# An antibody Fv against a PqqD family protein

The binder covers an exposed strand edge and the neighbouring helices of a PqqD family protein from Bacillaceae. The strand offers backbone hydrogen bonds, while the helices present a hydrophobic patch bordered by acidic side chains.

Target sequence: MAIKINKHIIFHEEKNESMLINFVDNYMIGLDQVSTLIWKELMKDRDEIEIINYLAEKYQEDKKLLYKDVKEFLNDLEQAGVIKK

Starting Fv: VH: EVQLVESGGGLVKPGGSLKLSCAASGFTFSSYKMSWVRQTPEKRLEWVAMIGGGIGSTYYPDSVKGRFTISRDNAKNTLYLQMSSLRSEDTAMYYCARLNDGNSFDYWGQGTLVTVSS VL: DIQMTQSPASQSASLGESVTITCLASQTLTTPVAWYQQKPGKSPQLLIYATSNLADGVPSRFSGSGSGTKFSFKISSLQAEDFVSYYCQQNLIPKFTFGGGTKLEIK

The two are predicted to dock like this:
Amino acid sequence: MAIKINKHIIFHEEKNESMLINFVDNYMIGLDQVSTLIWKELMKDRDEIEIINYLAEKYQEDKKLLYKDVKEFLNDLEQAGVIKK
Amino acid sequence: EVQLVESGGGLVKPGGSLKLSCAASGFTFSSYKMSWVRQTPEKRLEWVAMIGGGIGSTYYPDSVKGRFTISRDNAKNTLYLQMSSLRSEDTAMYYCARLNDGNSFDYWGQGTLVTVSS
Amino acid sequence: DIQMTQSPASQSASLGESVTITCLASQTLTTPVAWYQQKPGKSPQLLIYATSNLADGVPSRFSGSGSGTKFSFKISSLQAEDFVSYYCQQNLIPKFTFGGGTKLEIK
């Protein structure tokens, strides 16, 4: 399913630190290394399954564990109004 | 049994910095979202910061963004709050709290007091 | 930001009575509400999560309900230990907001 990014979100990356800023609601989300990769895939219009497959190959990790972690992160972003599924 | 023990509170001048710690035990720390919640002298409860369990994204309200940083060390079962550019309105009891699957705070520590005063 | 207006701010009641505390959200909530008890000098303790689910070990005289903008918390058959403070909380990430609290006092 297509995931839409809220147009009010600014992505900022500096010195391997990255963050999302909502300039209308004035909140900040810090991204760790894994969540930064997920965000970059979202900016490429990748869906949840494509992101899980990417991370599983990149980290040689179990897709079931990644599914749980990625789903939880994306649900949190949706509740925050950052994305819409 | 779940235990959360905060430390690092104290008296600090405006503009100062302070780092809080929360030692966790009795559960798989790395699996849980963790949060800091503060209670003001007026007894208002205010959420301060949250960090993810599996993916360590961090979340801040406008009142502390850019000034506070939540972090965790899963090897040490410890949650941190780095506070900078402290203001008098940051004076509060700071609680470490765990989130359940419904994003409610199911366990709280005893709190550590931060006083920001000239 | 979602404001949670909790009422009443204080309430007197007698042992064995029932009381209802309400929280009104400033907009329709799509996520549930939690309720906390705080005894003097102690940290808050979760009583109700997901609007109506009792946390472990919480007596059945506590209950919660509601949807949309209005959420209610009820204590049936008040016991002496229930005369403390209560807070509601909406849990929409990332801006958890709490009600202003209700202090319950014995009449």

Residues are numbered sequentially along each chain, not by an antibody scheme. All structures and binding changes described here are computational predictions, not experimental observations.

## CDR-H2 and CDR-L3 across the strand and helices

The first variant combines heavy-chain T58G with light-chain I93V+P94K. Thr58 hydrogen-bonds to target Gly30, Ile93 contacts target Asp76 and Ala80, and Pro94 rests against target Tyr27 and Ala80. The variant ranks far worse than the start and cannot be placed reliably on the target. Loosening of both loops is plausible, but no single replacement can be blamed.

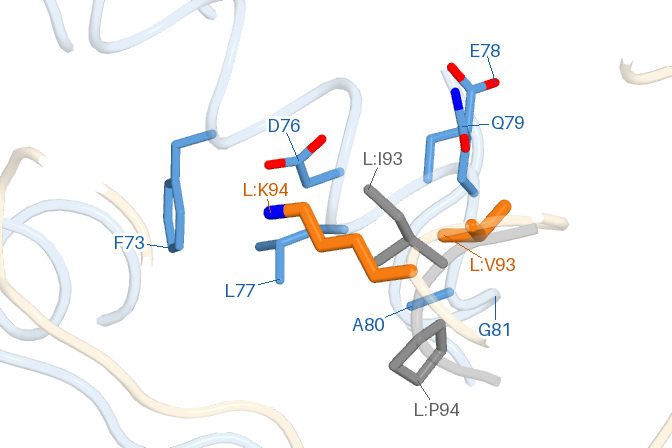
Light-chain I93V+P94K laid onto the earlier pose near target Asp76 and Ala80, with old side chains gray, new ones orange and target residues blue. In every panel, a dashed line is a polar contact in that particular model; the text counts only contacts that most of the models share.

Heavy-chain G54K replaces a glycine that only grazes target Asp69 and Glu72. It is predicted to stabilize the complex and becomes the running best. Lys54 lies against Asp69, and heavy-chain Ile55 reaches target Ile38, although some strand contacts disappear. A positive charge probably suits this acidic border.

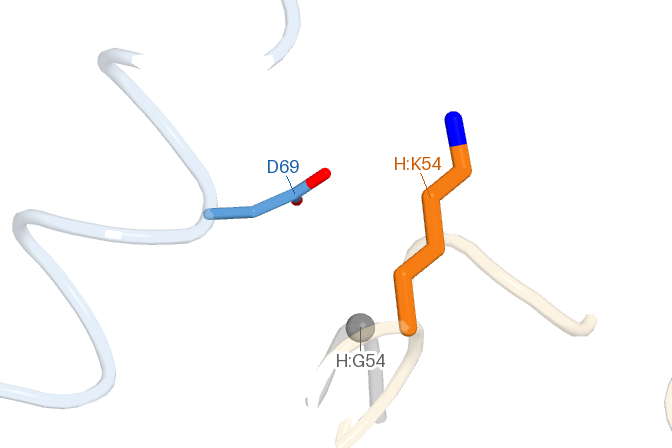
Heavy-chain G54K beside target Asp69.

Light-chain P94I alters a proline that now rests on target Ala80. The variant ranks worse and is dropped. Ile94 gains a backbone hydrogen bond to target Tyr27 and meets Asp76, Gln79 and Ala80, but light-chain Ile93 loses contacts with Asp76 and Gln79. The adjacent isoleucines may compete for the same surface in this pose.

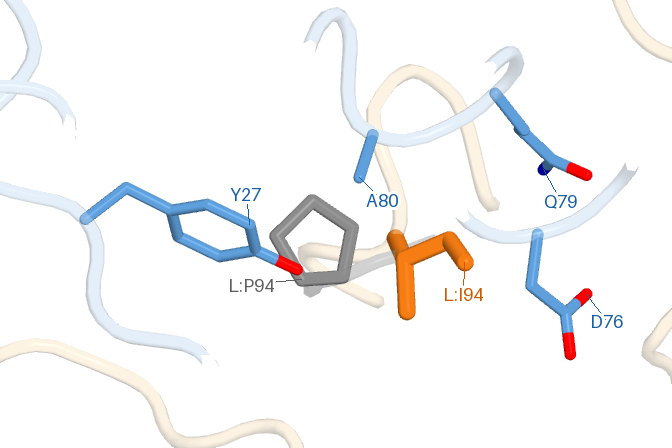
Light-chain P94I with target Tyr27, Asp76, Gln79 and Ala80.

Heavy-chain S57A removes the hydroxyl from a serine lying against target Phe73. This is expected to help and joins Lys54 in the running best. The contacts are unchanged, so the benefit may come from placing a small nonpolar group beside the aromatic ring.

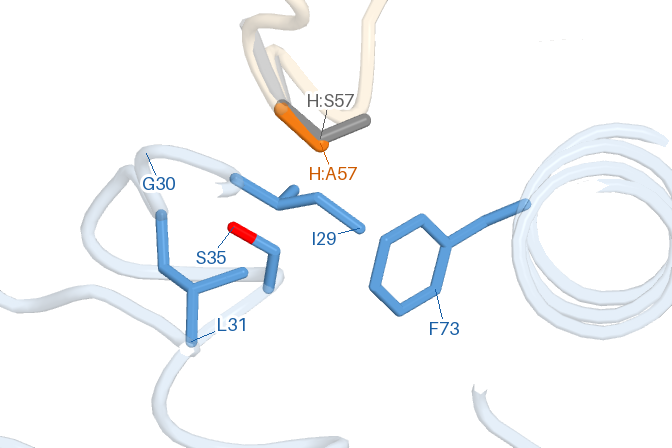
Heavy-chain S57A near target Ile29, Leu31 and Phe73.

At the same contact with target Phe73, heavy-chain A57K introduces a long, charged side chain. It is predicted to destabilize the complex severely, and Ala57 stays. No dependable pose emerges, but the site probably lacks room for lysine or water around its charge.

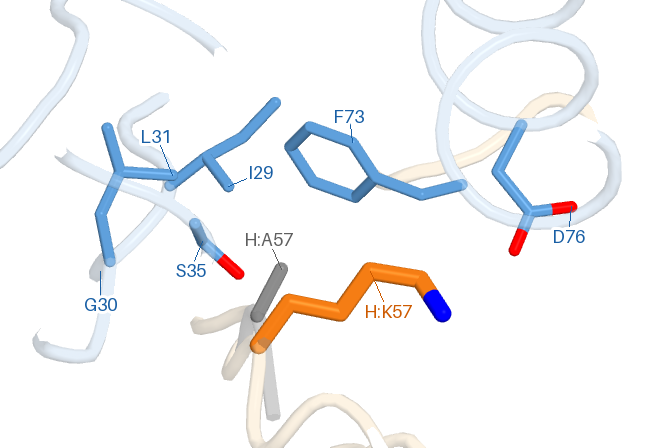
Heavy-chain A57K near target Leu31, Phe73 and Asp76.

Light-chain P94I returns, replacing the proline on target Ala80 with heavy-chain Ala57 now present. This time it ranks about level with the running best and is not kept. Ile94 touches target Tyr27, Ile29 and Ala80 without costing its neighbour any contacts, which may explain the milder result.

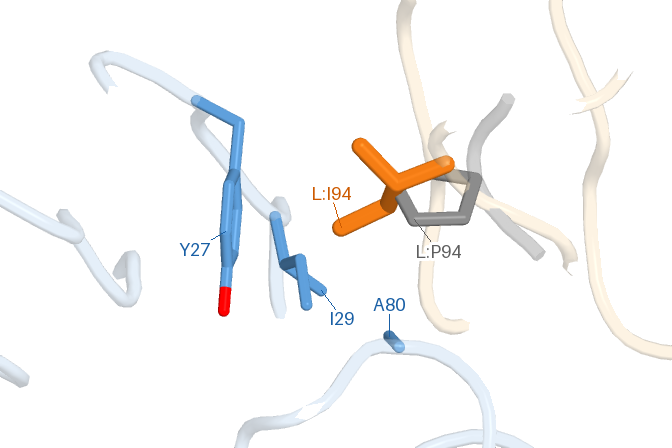
Light-chain P94I with target Tyr27, Ile29 and Ala80.

In light-chain N91T+L92Y+P94I, the original Asn91 skims target Gln79, Leu92 leans on it, and Pro94 meets target Ala80. Predicted stability is essentially unchanged, so the running best stands. Tyr92 covers Gln79 and Ala80, Ile94 meets target Tyr27, and heavy-chain Tyr60 regains its pairing with target Met28. Losses, including the contact with target Ile38, may offset these gains.

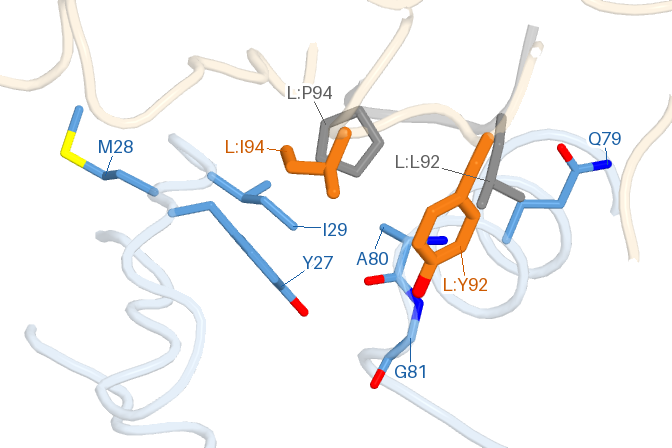
Light-chain L92Y+P94I near target Tyr27, Gln79 and Ala80.

Light-chain I93L changes a residue that touches target Asp76 and Gln79 and shares a backbone hydrogen bond with Ala80. It is expected neither to help nor to hurt and is set aside. Leucine loses that bond but lies against the same residues, suggesting that either isomer fits.

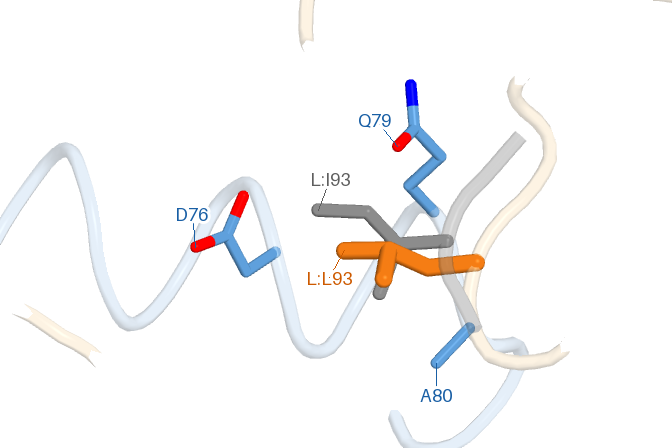
Light-chain I93L against target Asp76, Gln79 and Ala80.

## The hydrophobic patch and the strand edge

Heavy-chain I55V+Y59L comes with light-chain P94Y. Ile55 nestles among target Val34, Ser35, Ile38, Asp69, Val70 and Phe73, while Tyr59 covers target Ile29 and Pro94 meets target Ala80. The variant ranks far worse, with no trustworthy pose. Smaller heavy-chain residues may leave gaps, although the bulky Tyr94 could also contribute.

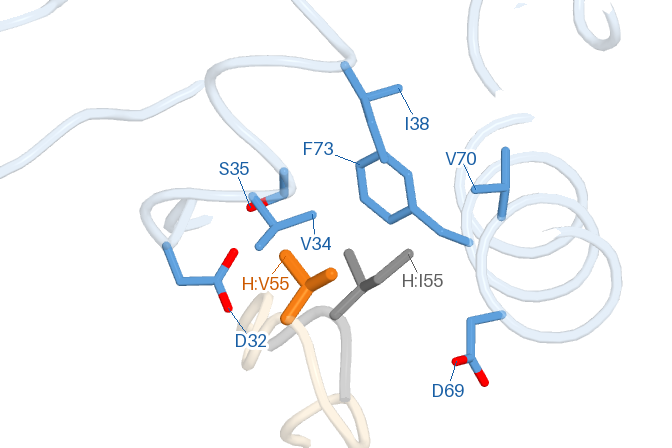
Heavy-chain I55V laid onto the earlier pose among target Val34, Ile38, Val70 and Phe73.

Heavy-chain A57V and light-chain I93W+P94V alter the alanine on target Phe73 and the pair spanning target Asp76, Gln79 and Ala80. Together they are expected to hurt greatly and are discarded. The resulting pose is uncertain, so crowding by Val57 or Trp93 remains a conjecture.

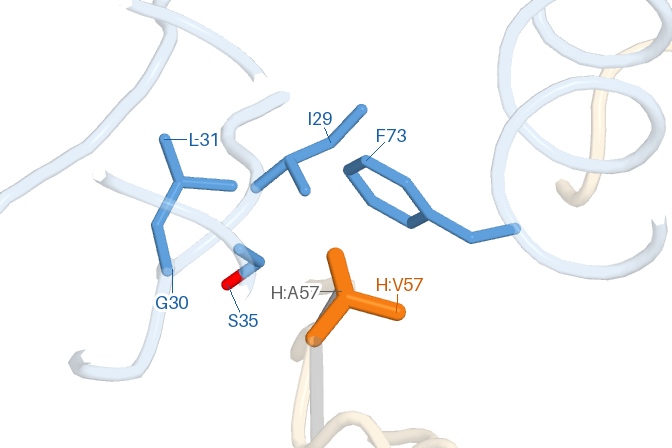
Heavy-chain A57V near target Ile29, Leu31 and Phe73.

Heavy-chain K54G+G56S+A57S restores the starting residues beside target Asp69 and Phe73 and replaces Gly56, whose backbone bonds to target Asp32. A large destabilization is predicted. Ser56 keeps that bond and Ser57 still meets Phe73, but Gly54 hardly reaches Asp69. Undoing two favourable replacements probably explains much of the loss, leaving the effect of Ser56 unknown.

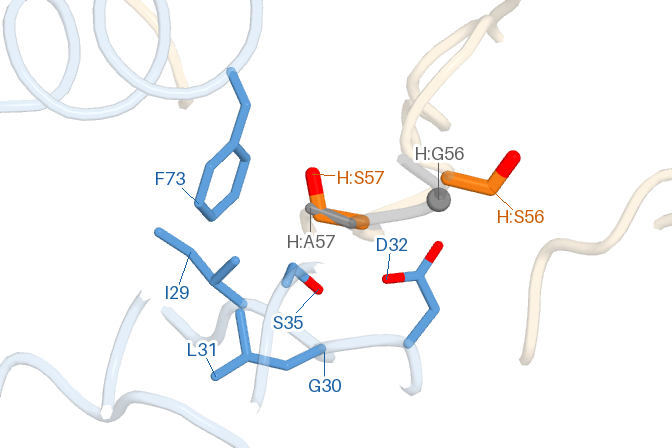
Heavy-chain G56S+A57S near target Asp32 and Phe73.

Heavy-chain T58I replaces a threonine that bonds to the backbone of target Gly30 through both its own backbone and its hydroxyl. The variant ranks far worse. Ile58 keeps the backbone pairing and touches Gly30, but cannot supply the side-chain bond, which therefore appears important.

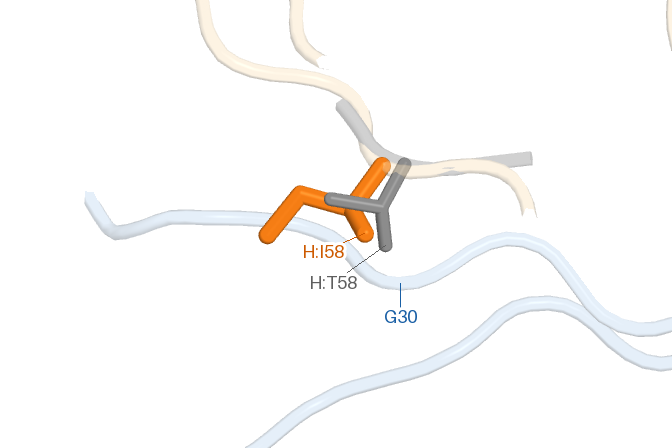
Heavy-chain T58I beside target Gly30.

Heavy-chain Y59S removes the ring covering target Ile29. It is predicted to destabilize the complex strongly, so Tyr59 stays. Ser59 only brushes target Met28, heavy-chain Thr58 loses its side-chain bond to target Gly30, and heavy-chain Lys33 leaves target Glu72. The ring probably both buries Ile29 and steadies nearby contacts.

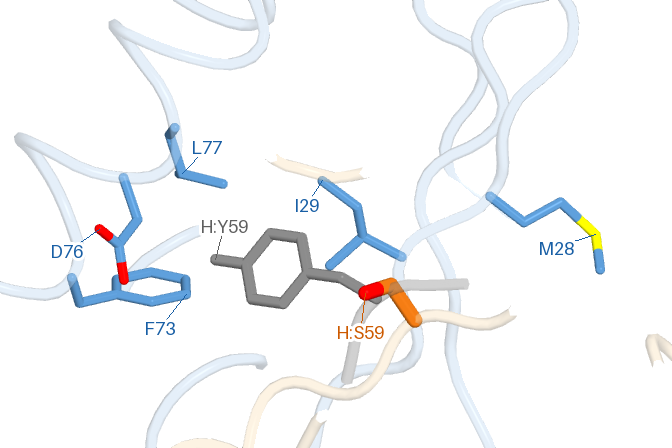
Heavy-chain Y59S near target Met28, Ile29 and Phe73.

## The acidic border and the surface around target Ala80

Heavy-chain G56K accompanies light-chain N91T+P94I. Beforehand, Gly56 bonds to target Asp32, Asn91 grazes target Gln79, and Pro94 sits on target Ala80. The variant ranks better and becomes the running best. Lys56 keeps the backbone bond and also lies against Asp32, Ile94 spans target Tyr27 and Ala80, and heavy-chain Tyr60 pairs with target Met28 again. Charge complementarity at Asp32 is an attractive explanation, since the light-chain pair brings no gain alongside L92Y, but no variant isolates G56K.

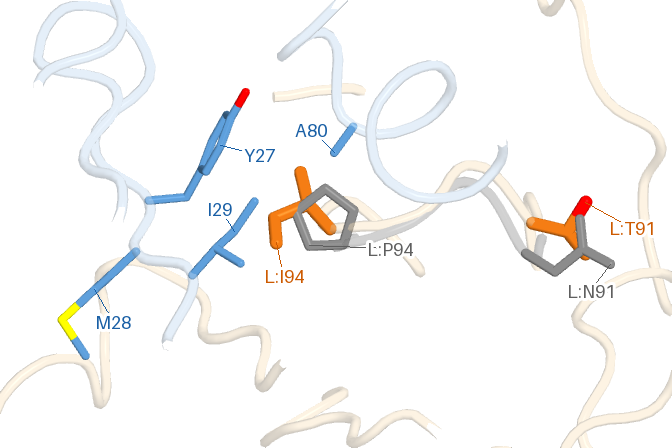
Light-chain N91T+P94I near target Tyr27, Ile29 and Ala80.

Heavy-chain K54H+K56R and light-chain I94W exchange the lysines on target Asp69 and Asp32 and the isoleucine on target Tyr27 and Ala80. The combination is expected to hurt substantially and is rejected. His54 hydrogen-bonds to Asp69, Arg56 forms a salt bridge with Asp32, and Trp94 contacts target Ile29, Asp76, Leu77 and Ala80. However, heavy-chain Tyr60 leaves target Met28, and heavy-chain Asp101 approaches the like-charged target Glu72. These shifts may outweigh the new bonds.

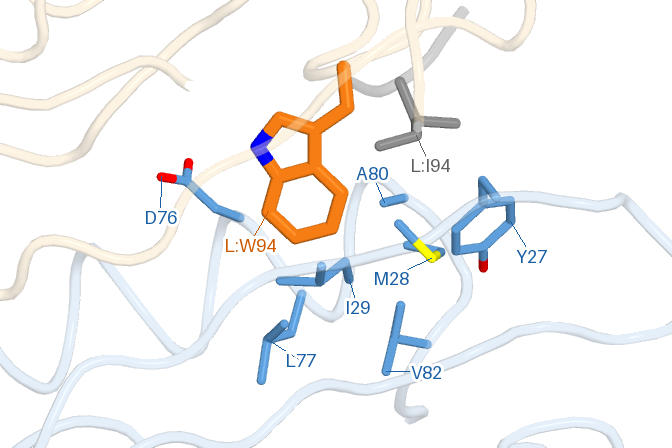
Light-chain I94W among target Ile29, Asp76, Leu77 and Ala80.

Light-chain L92H replaces the leucine resting on target Gln79. The ranking hardly moves, and Leu92 is retained. His92 bonds to the Gln79 backbone and also touches target Ala80, perhaps gaining only enough to pay for shedding water.

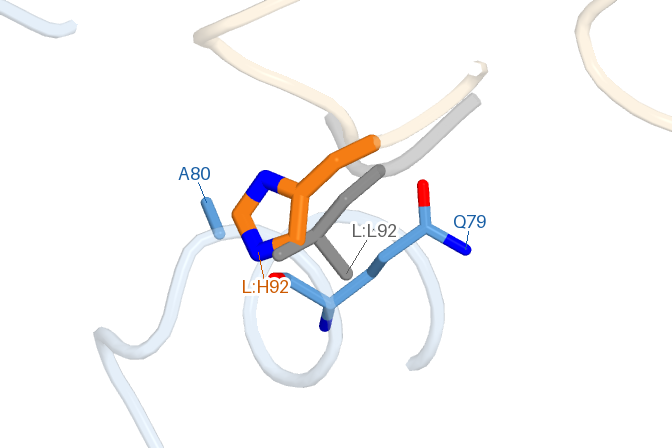
Light-chain L92H beside target Gln79 and Ala80.

Heavy-chain Y59N with light-chain L92P+I93D replaces the tyrosine on target Ile29, the leucine on target Gln79 and the isoleucine across target Asp76, Gln79 and Ala80. This variant ranks far worse. Asn59 and Asp93 make only glancing contact, Pro92 makes none that persists, and the pairing with target Met28 is lost. Reduced hydrophobic coverage is the likely cause, consistent with heavy-chain Y59S.

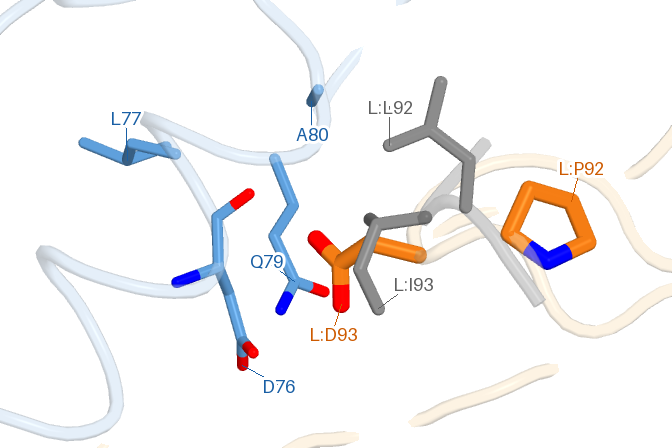
Light-chain L92P+I93D near target Asp76, Gln79 and Ala80.

## The interface as a whole

The best design carries heavy-chain G54K+G56K+S57A and light-chain N91T+P94I. It ranks far better than the start, and its interface is modelled with confidence.

Final Fv: VH: EVQLVESGGGLVKPGGSLKLSCAASGFTFSSYKMSWVRQTPEKRLEWVAMIGGKIKATYYPDSVKGRFTISRDNAKNTLYLQMSSLRSEDTAMYYCARLNDGNSFDYWGQGTLVTVSS VL: DIQMTQSPASQSASLGESVTITCLASQTLTTPVAWYQQKPGKSPQLLIYATSNLADGVPSRFSGSGSGTKFSFKISSLQAEDFVSYYCQQTLIIKFTFGGGTKLEIK

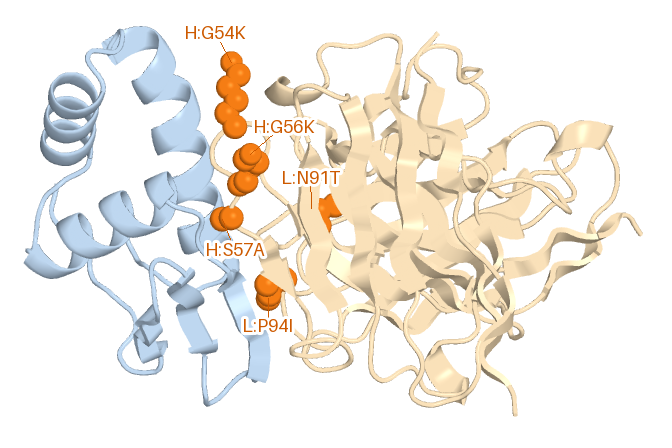
The final complex, with the target pale blue, the binder pale orange and side chains that differ from the start as orange spheres.

The predictions favour an interface centred on CDR-H2. Along the target strand, they call for the hydroxyl of heavy-chain Thr58 at Gly30 and the ring of heavy-chain Tyr59 over Ile29. Against the helices, they favour a small nonpolar heavy-chain residue 57 beside target Phe73, with heavy-chain Ile55 filling the adjacent patch, although Ile55 is never varied alone.

Lysines appear to suit the acidic border. Heavy-chain Lys33 forms a salt bridge with target Asp76, and Lys54 and Lys56 of the same chain meet target Asp69 and Asp32, with only Lys54 tested by itself. Near target Gln79 and Ala80, light-chain positions 92 to 94 accept several medium-sized, uncharged side chains, with Ile94 dependent on context.

The predictions argue against a long, charged residue at heavy-chain position 57 and against losing the hydroxyl at 58 or the ring at 59. Large aromatics or charges at light-chain positions 93 and 94 are also suspect, though they appear only in combinations. Added contacts alone are a poor guide to predicted binding.